# Mutations in a minibinder against a bacterial acylphosphatase

The target is a bacterial acylphosphatase.

Target sequence: MKERWRFLIEGSVQGVGFRNSCRRRALDLGLCGWVRNLKDGVVEIQAEGDELALNELRLWCERGPSAATVKRVLLSKIPVTGNDWFDVRT

Starting minibinder sequence: QLTVEEAMKLLKEFMKKNGIELPKINYDSKTRILNIGYEAKIYSEEKRERYNELFKALFKAVEEEEEEEEEEQ

Folding the sequences together gives this model.
Amino acid sequence: MKERWRFLIEGSVQGVGFRNSCRRRALDLGLCGWVRNLKDGVVEIQAEGDELALNELRLWCERGPSAATVKRVLLSKIPVTGNDWFDVRT
Amino acid sequence: QLTVEEAMKLLKEFMKKNGIELPKINYDSKTRILNIGYEAKIYSEEKRERYNELFKALFKAVEEEEEEEEEEQ
């Protein structure tokens, strides 16, 4: 069954390659959606696909790329929107 | 078979036992939005397996509650 999860990632997570690494991981997992930086230093991810793949993305997000320090995650299950690819957004 | 409330409690207790202060978990059945807020932490392999089981159990419980609501219409 297809699900959509939103992640708000707090910590030292901007300017460390988080968005590009996230897109690569999401594509490897077969997820669609997007990732973007927010003004307050937060990274927002919305990913859509299989629950097992989404859970693997969650585990990756709790660590991030090596240069990142992830302190807190807000995970939300939200309605499916039907994205067909995974983008980095502005 | 766990209810949403039971699954939320188990996950919160696991997080607190592992040093996460004030994990925030809530489910709004009207909007069908589940929110889970927590400090990121690196678990040992055994704890990581239990952690994943509790997350899956919560999502399963939410899915089953949503299916029951649809059947009652």

Every structure and binding outcome below comes from a computed prediction, not a measurement.

(1) K24F+I36E+A40L+I42E is predicted to make the minibinder bind far worse than its parent, the starting design. In the parent, strand residue I36 pairs backbones with target L75 and packs against it, loop residues A40 and I42 rest on target E62/V70 and R63 respectively, and K24 lies near the like charge of target R72. The candidate has no reliable pose. Charging two hydrophobic contacts and enlarging A40 are plausible costs, but cannot be separated.

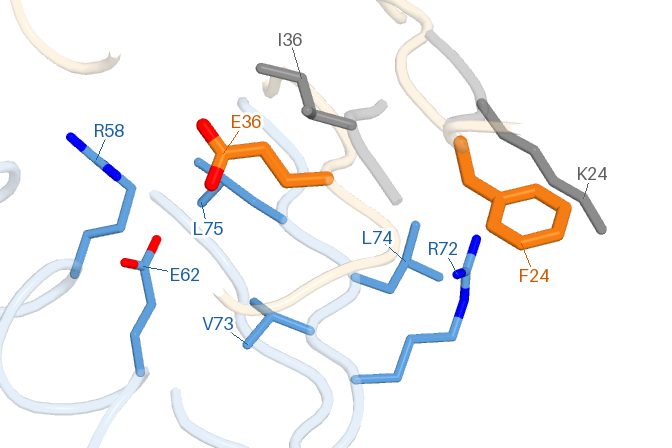
I36E and K24F laid onto the parent's pose near target R72, V73 and L75, with old side chains gray, new ones orange and target residues blue. Throughout, dashed lines are the polar contacts of just the one model drawn; the text counts only contacts that most of the models share.

(2) Under R32V+I33V+L34Q+F55W, the modelled interface becomes far weaker. In the parent's second strand, R32 and I33 only graze target K77, while L34 hydrogen-bonds to it backbone to backbone. F55, in the second helix, lies against target R58 and L75. The candidate cannot be placed with confidence, so the responsible mutation is unknown.

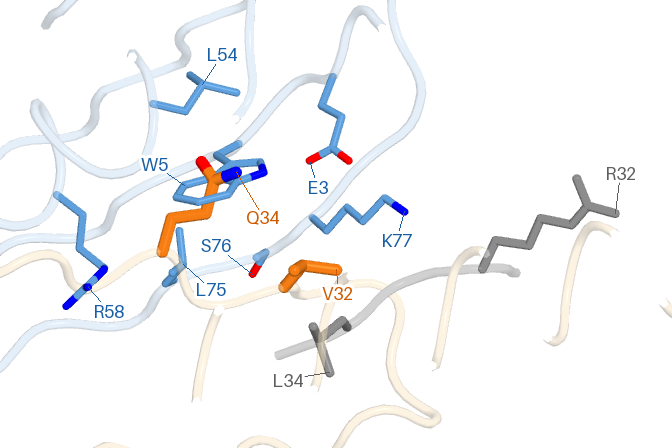
L34Q and R32V laid onto the parent's pose, with target W5, L75, S76 and K77.

(3) For Y38W, the predicted verdict is a severely impaired binder. Y38, in the second strand, hydrogen-bonds to target E62, pairs backbones with target V73 and packs against both. Tryptophan keeps these contacts and also reaches target R58 and L75, while the binder's L22 gains a backbone hydrogen bond to target R72. However, the binder's Y51 loses its hydrogen bonds to target R58 and E62, and I42 leaves target R63. The larger ring appears to disturb its neighbours.

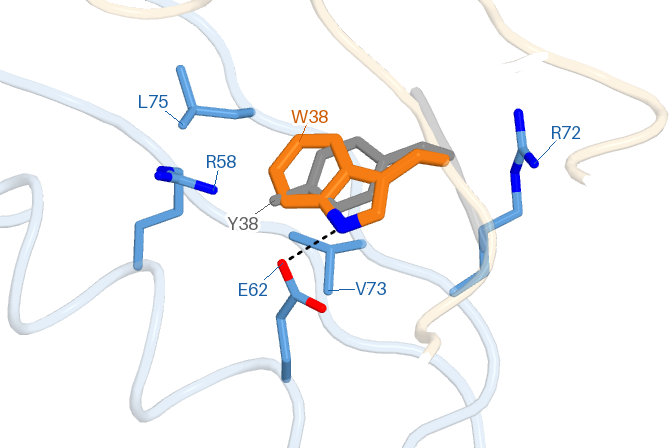
Y38W with target R58, E62, V73 and L75.

(4) What Y38F produces is far weaker predicted binding. Phenylalanine keeps the ring but lacks the hydroxyl that can donate a hydrogen bond to target E62, and no dependable complex emerges. Since nothing else changes, that bond is probably important.

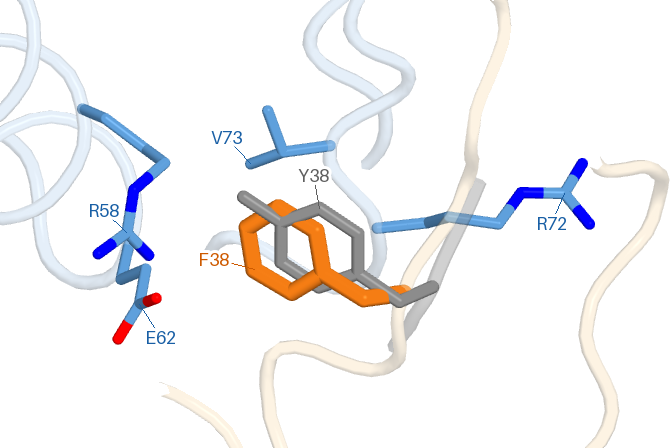
Y38F with target R58, E62, R72 and V73.

(5) The computed grip of the E39Q candidate neither tightens nor loosens appreciably. Glutamate and glutamine at this strand position both merely brush target K71 and R72, suggesting that the negative charge contributes little. The parent keeps E39.

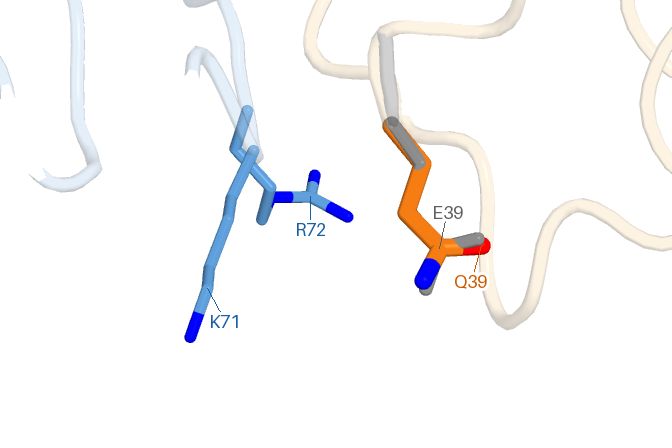
E39Q beside target K71 and R72.

(6) K24S+L34F+F59L+E66K is expected to make the design bind far worse. In the parent's second helix, F59 rests on target W5 and K77, and E66 forms a salt bridge with that lysine. Shrinking the ring and reversing the charge could undermine this patch, where L34 also pairs backbones with target K77. Without a trustworthy pose, no single mutation can be blamed.

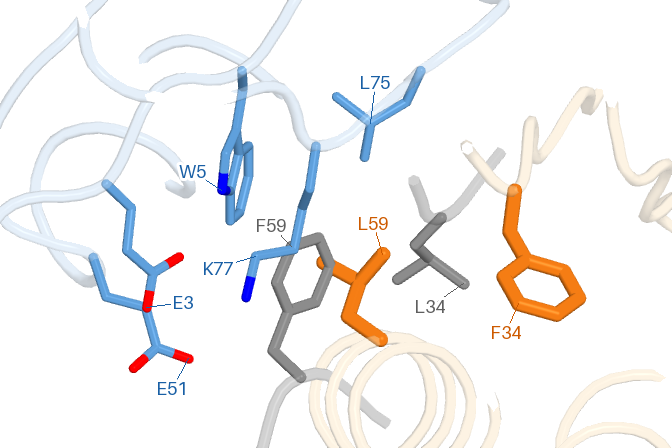
F59L and L34F with target W5, E51, L75 and K77.

(7) Under N35S+I36M+A40L+E63N, the predicted interface weakens sharply. The parent's N35 hydrogen-bonds to target S76, I36 lies on target L75, and A40 pairs backbones with target K71. E63N removes a negative charge near target E51, yet the candidate finds no convincing placement. A40L also occurs in candidate 1, which hints at limited room in that loop without establishing it.

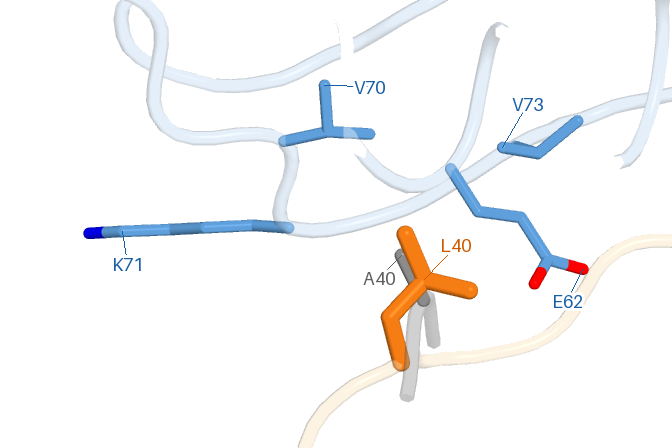
A40L with target E62, V70, K71 and V73.

(8) For N35Q+F55Y+E63D+E66M, the computed verdict is a much poorer binder. The mutations lengthen the amide that meets target S76, add a hydroxyl to the ring on target R58 and L75, keep an acid at position 63, and remove the charge that pairs with target K77. The pose is too uncertain to show which matters.

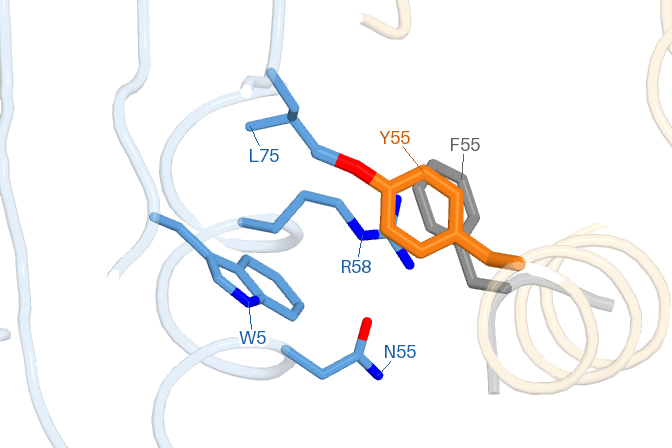
F55Y with target W5, N55, R58 and L75.

(9) V62I produces far weaker modelled binding. Valine and isoleucine at this helix position both make only marginal contact with target K77, and the binder's F59 gains packing against target E51. The contacts do not explain the loss.

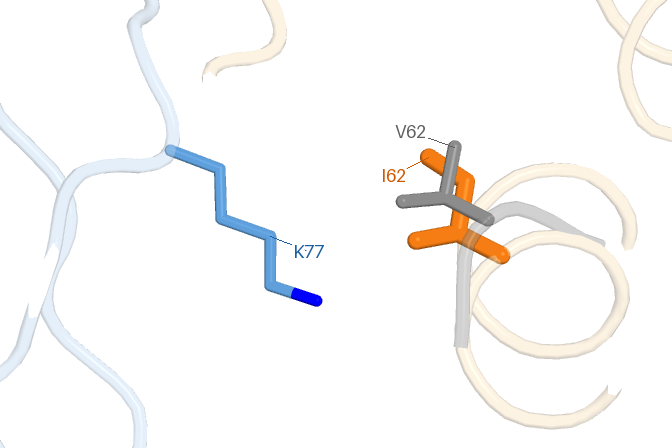
V62I beside target K77.

(10) The predicted grip of the L22D candidate tightens. Leucine in this loop hardly reaches target R72, whereas D22 makes a backbone hydrogen bond to it. An acidic side chain may help settle the loop near the arginine, although no salt bridge appears. This candidate replaces the starting design as the parent.

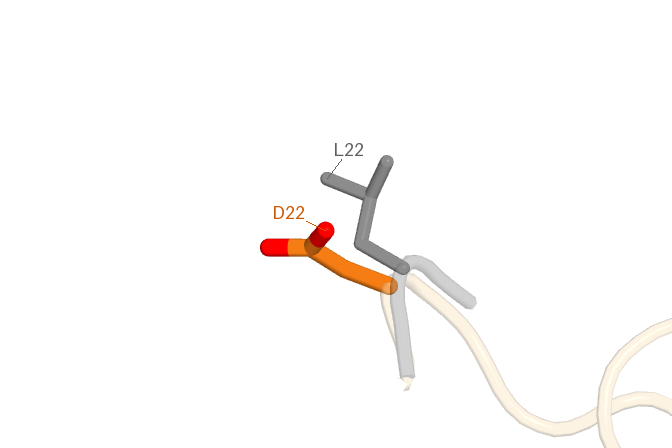
L22D, with no target residue close enough to be drawn.

(11) D22K+I33L+I42Y+R48S is predicted to make the new parent bind far worse. D22K reverses the charge in the loop that contacts target R72, and I42Y enlarges the side chain resting on target R63. The parent's I33 and R48 only skim target K77 and L59, respectively. Repulsion or crowding is conceivable, but there is no reliable pose to distinguish them.

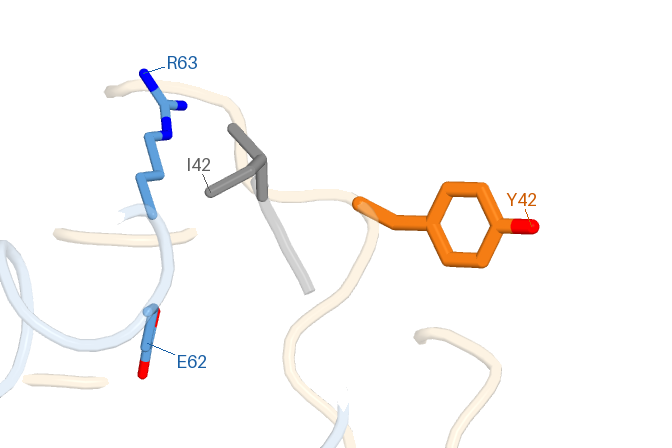
I42Y with target E62 and R63.

(12) Under N52D, the computed interface becomes much weaker. N52, in the second helix, hydrogen-bonds to target N55 and R58, and aspartate trades these bonds for a salt bridge with that arginine. The binder's R48 gains packing on target L59, but D22 and G37 lose their backbone hydrogen bonds to target R72, and Y51 loses its bond to target R58. An amide, able to both donate and accept, seems to suit this site better than a charge.

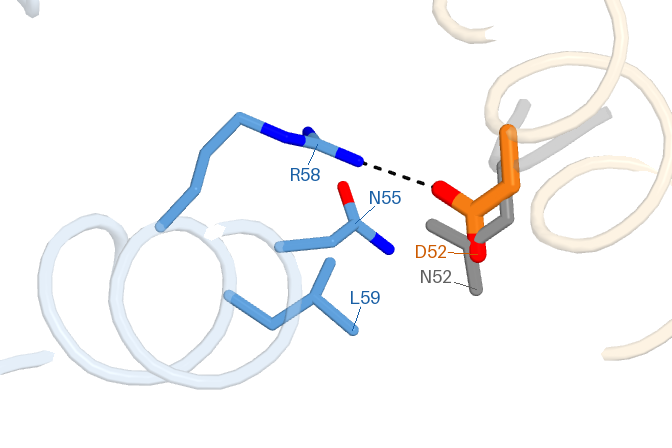
N52D with target N55, R58 and L59.

(13) For Y38W, now on the L22D parent, the predicted verdict is again a greatly impaired binder. Tryptophan retains the tyrosine's contacts and spreads onto target R58 and L75. The binder's Y51 loses both its packing and its hydrogen bond with target R58, and G37 loses its backbone bond to target R72. In both backgrounds, the added bulk seems to compete with Y51.

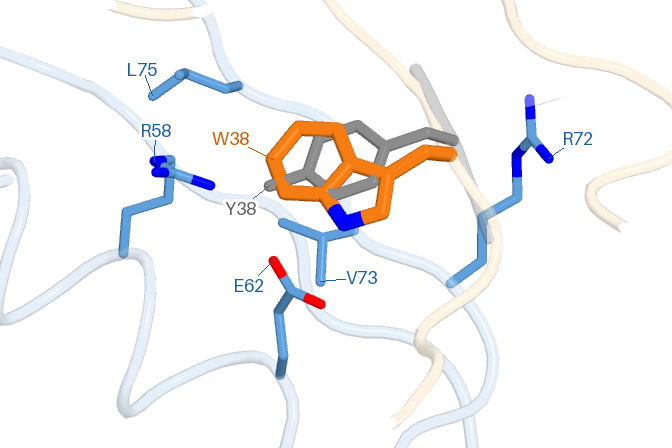
Y38W with target R58, E62, R72, V73 and L75.

(14) What R32M+G37D+F55W+E63R produces is tighter predicted binding. In the second strand, D37 exchanges glycine's backbone hydrogen bond for a salt bridge with target R72 and packs against target L74. Position 63, previously an acid near target E3, now forms a salt bridge with target E51. W55 covers target R58 and L75 as phenylalanine did, and M32 makes no lasting contact. Better charge pairing is a plausible cause, though no mutation is isolated. The gain comes despite I36 losing its packing on target L75 and Y51 losing its contacts with target R58, so the latter loss alone may not explain the Y38W and N52D results. All four mutations pass into the parent.

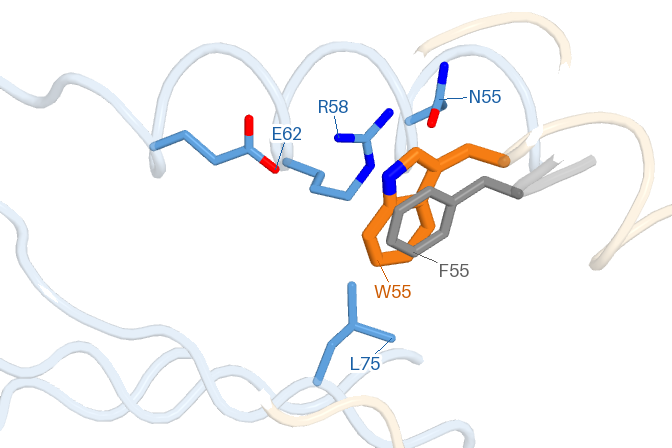
F55W with target N55, R58, E62 and L75.

(15) The modelled grip of the W55Q candidate loosens greatly. Glutamine still packs against target R58 and adds hydrogen bonds to target N55 and R58, but gives up target L75. Elsewhere, I36 and Y51 regain packing on target L75 and R58 respectively, while Y51 leaves target L59, and E21 and D22 lose their backbone bonds to target R72. New polar contacts apparently cannot replace a broad aromatic surface, and W55 stays.

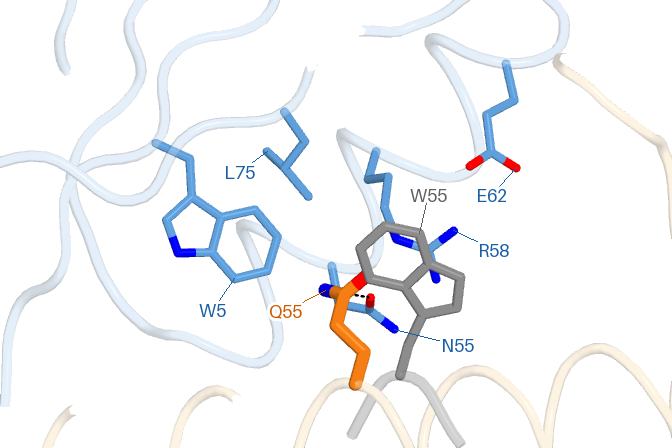
W55Q with target W5, N55, R58 and L75.

(16) E21K is predicted to make the design bind about as well as the parent. Loop residue E21 makes a backbone hydrogen bond to target R72, whereas lysine only grazes that arginine. The bond therefore seems dispensable, and the parent is retained.

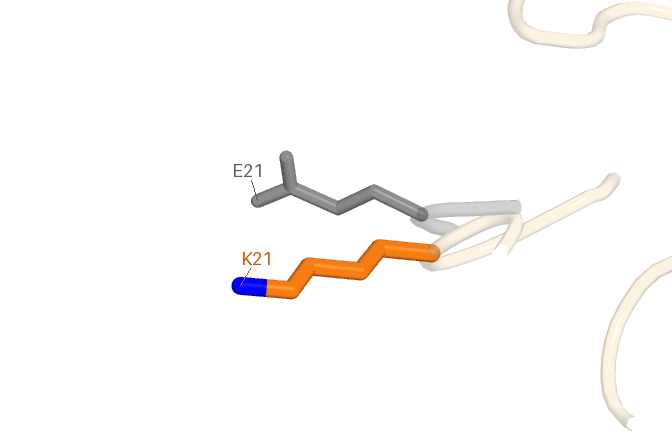
E21K, with no target residue near enough to be shown.

The best design is candidate 14, which carries L22D+R32M+G37D+F55W+E63R. Its interface is modelled with confidence, and it is predicted to bind far better than the starting design.

Final sequence: QLTVEEAMKLLKEFMKKNGIEDPKINYDSKTMILNIDYEAKIYSEEKRERYNELWKALFKAVREEEEEEEEEQ

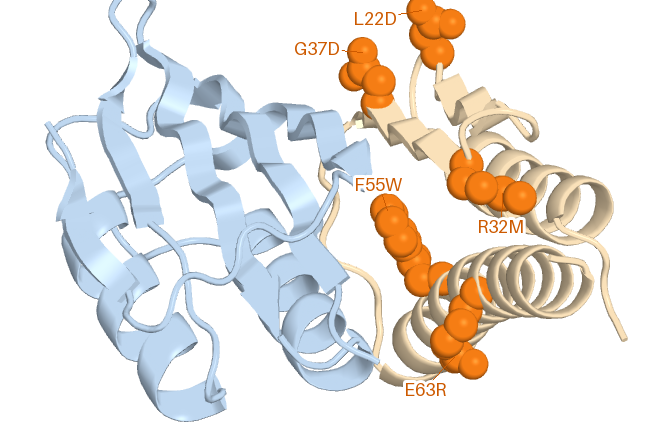
The final complex, with the target pale blue, the binder pale orange and side chains that differ from the start as orange spheres.

Against this target, the predictions favor a binder that pairs its backbone with the target strand, using L34, I36, Y38 and A40 to meet target K77, L75, V73 and K71. Beside that strand, they favor tyrosine at binder position 38 to hydrogen-bond with target E62 alongside Y51, a neutral amide at 52 for target N55 and R58, and an aromatic ring at 55 over target R58 and L75. The binder's F59 and E66 hold target K77 through packing and a salt bridge, although neither is tested alone.

The favored charges complement the target: aspartate at binder position 22 near target R72 and, with support only as part of a group, aspartate at 37 for the same arginine and arginine at 63 for target E51. The predictions disfavor tryptophan or phenylalanine at binder position 38, aspartate at 52, glutamine at 55 and isoleucine at 62. Several of these add contacts, so a new contact is best weighed against those it displaces.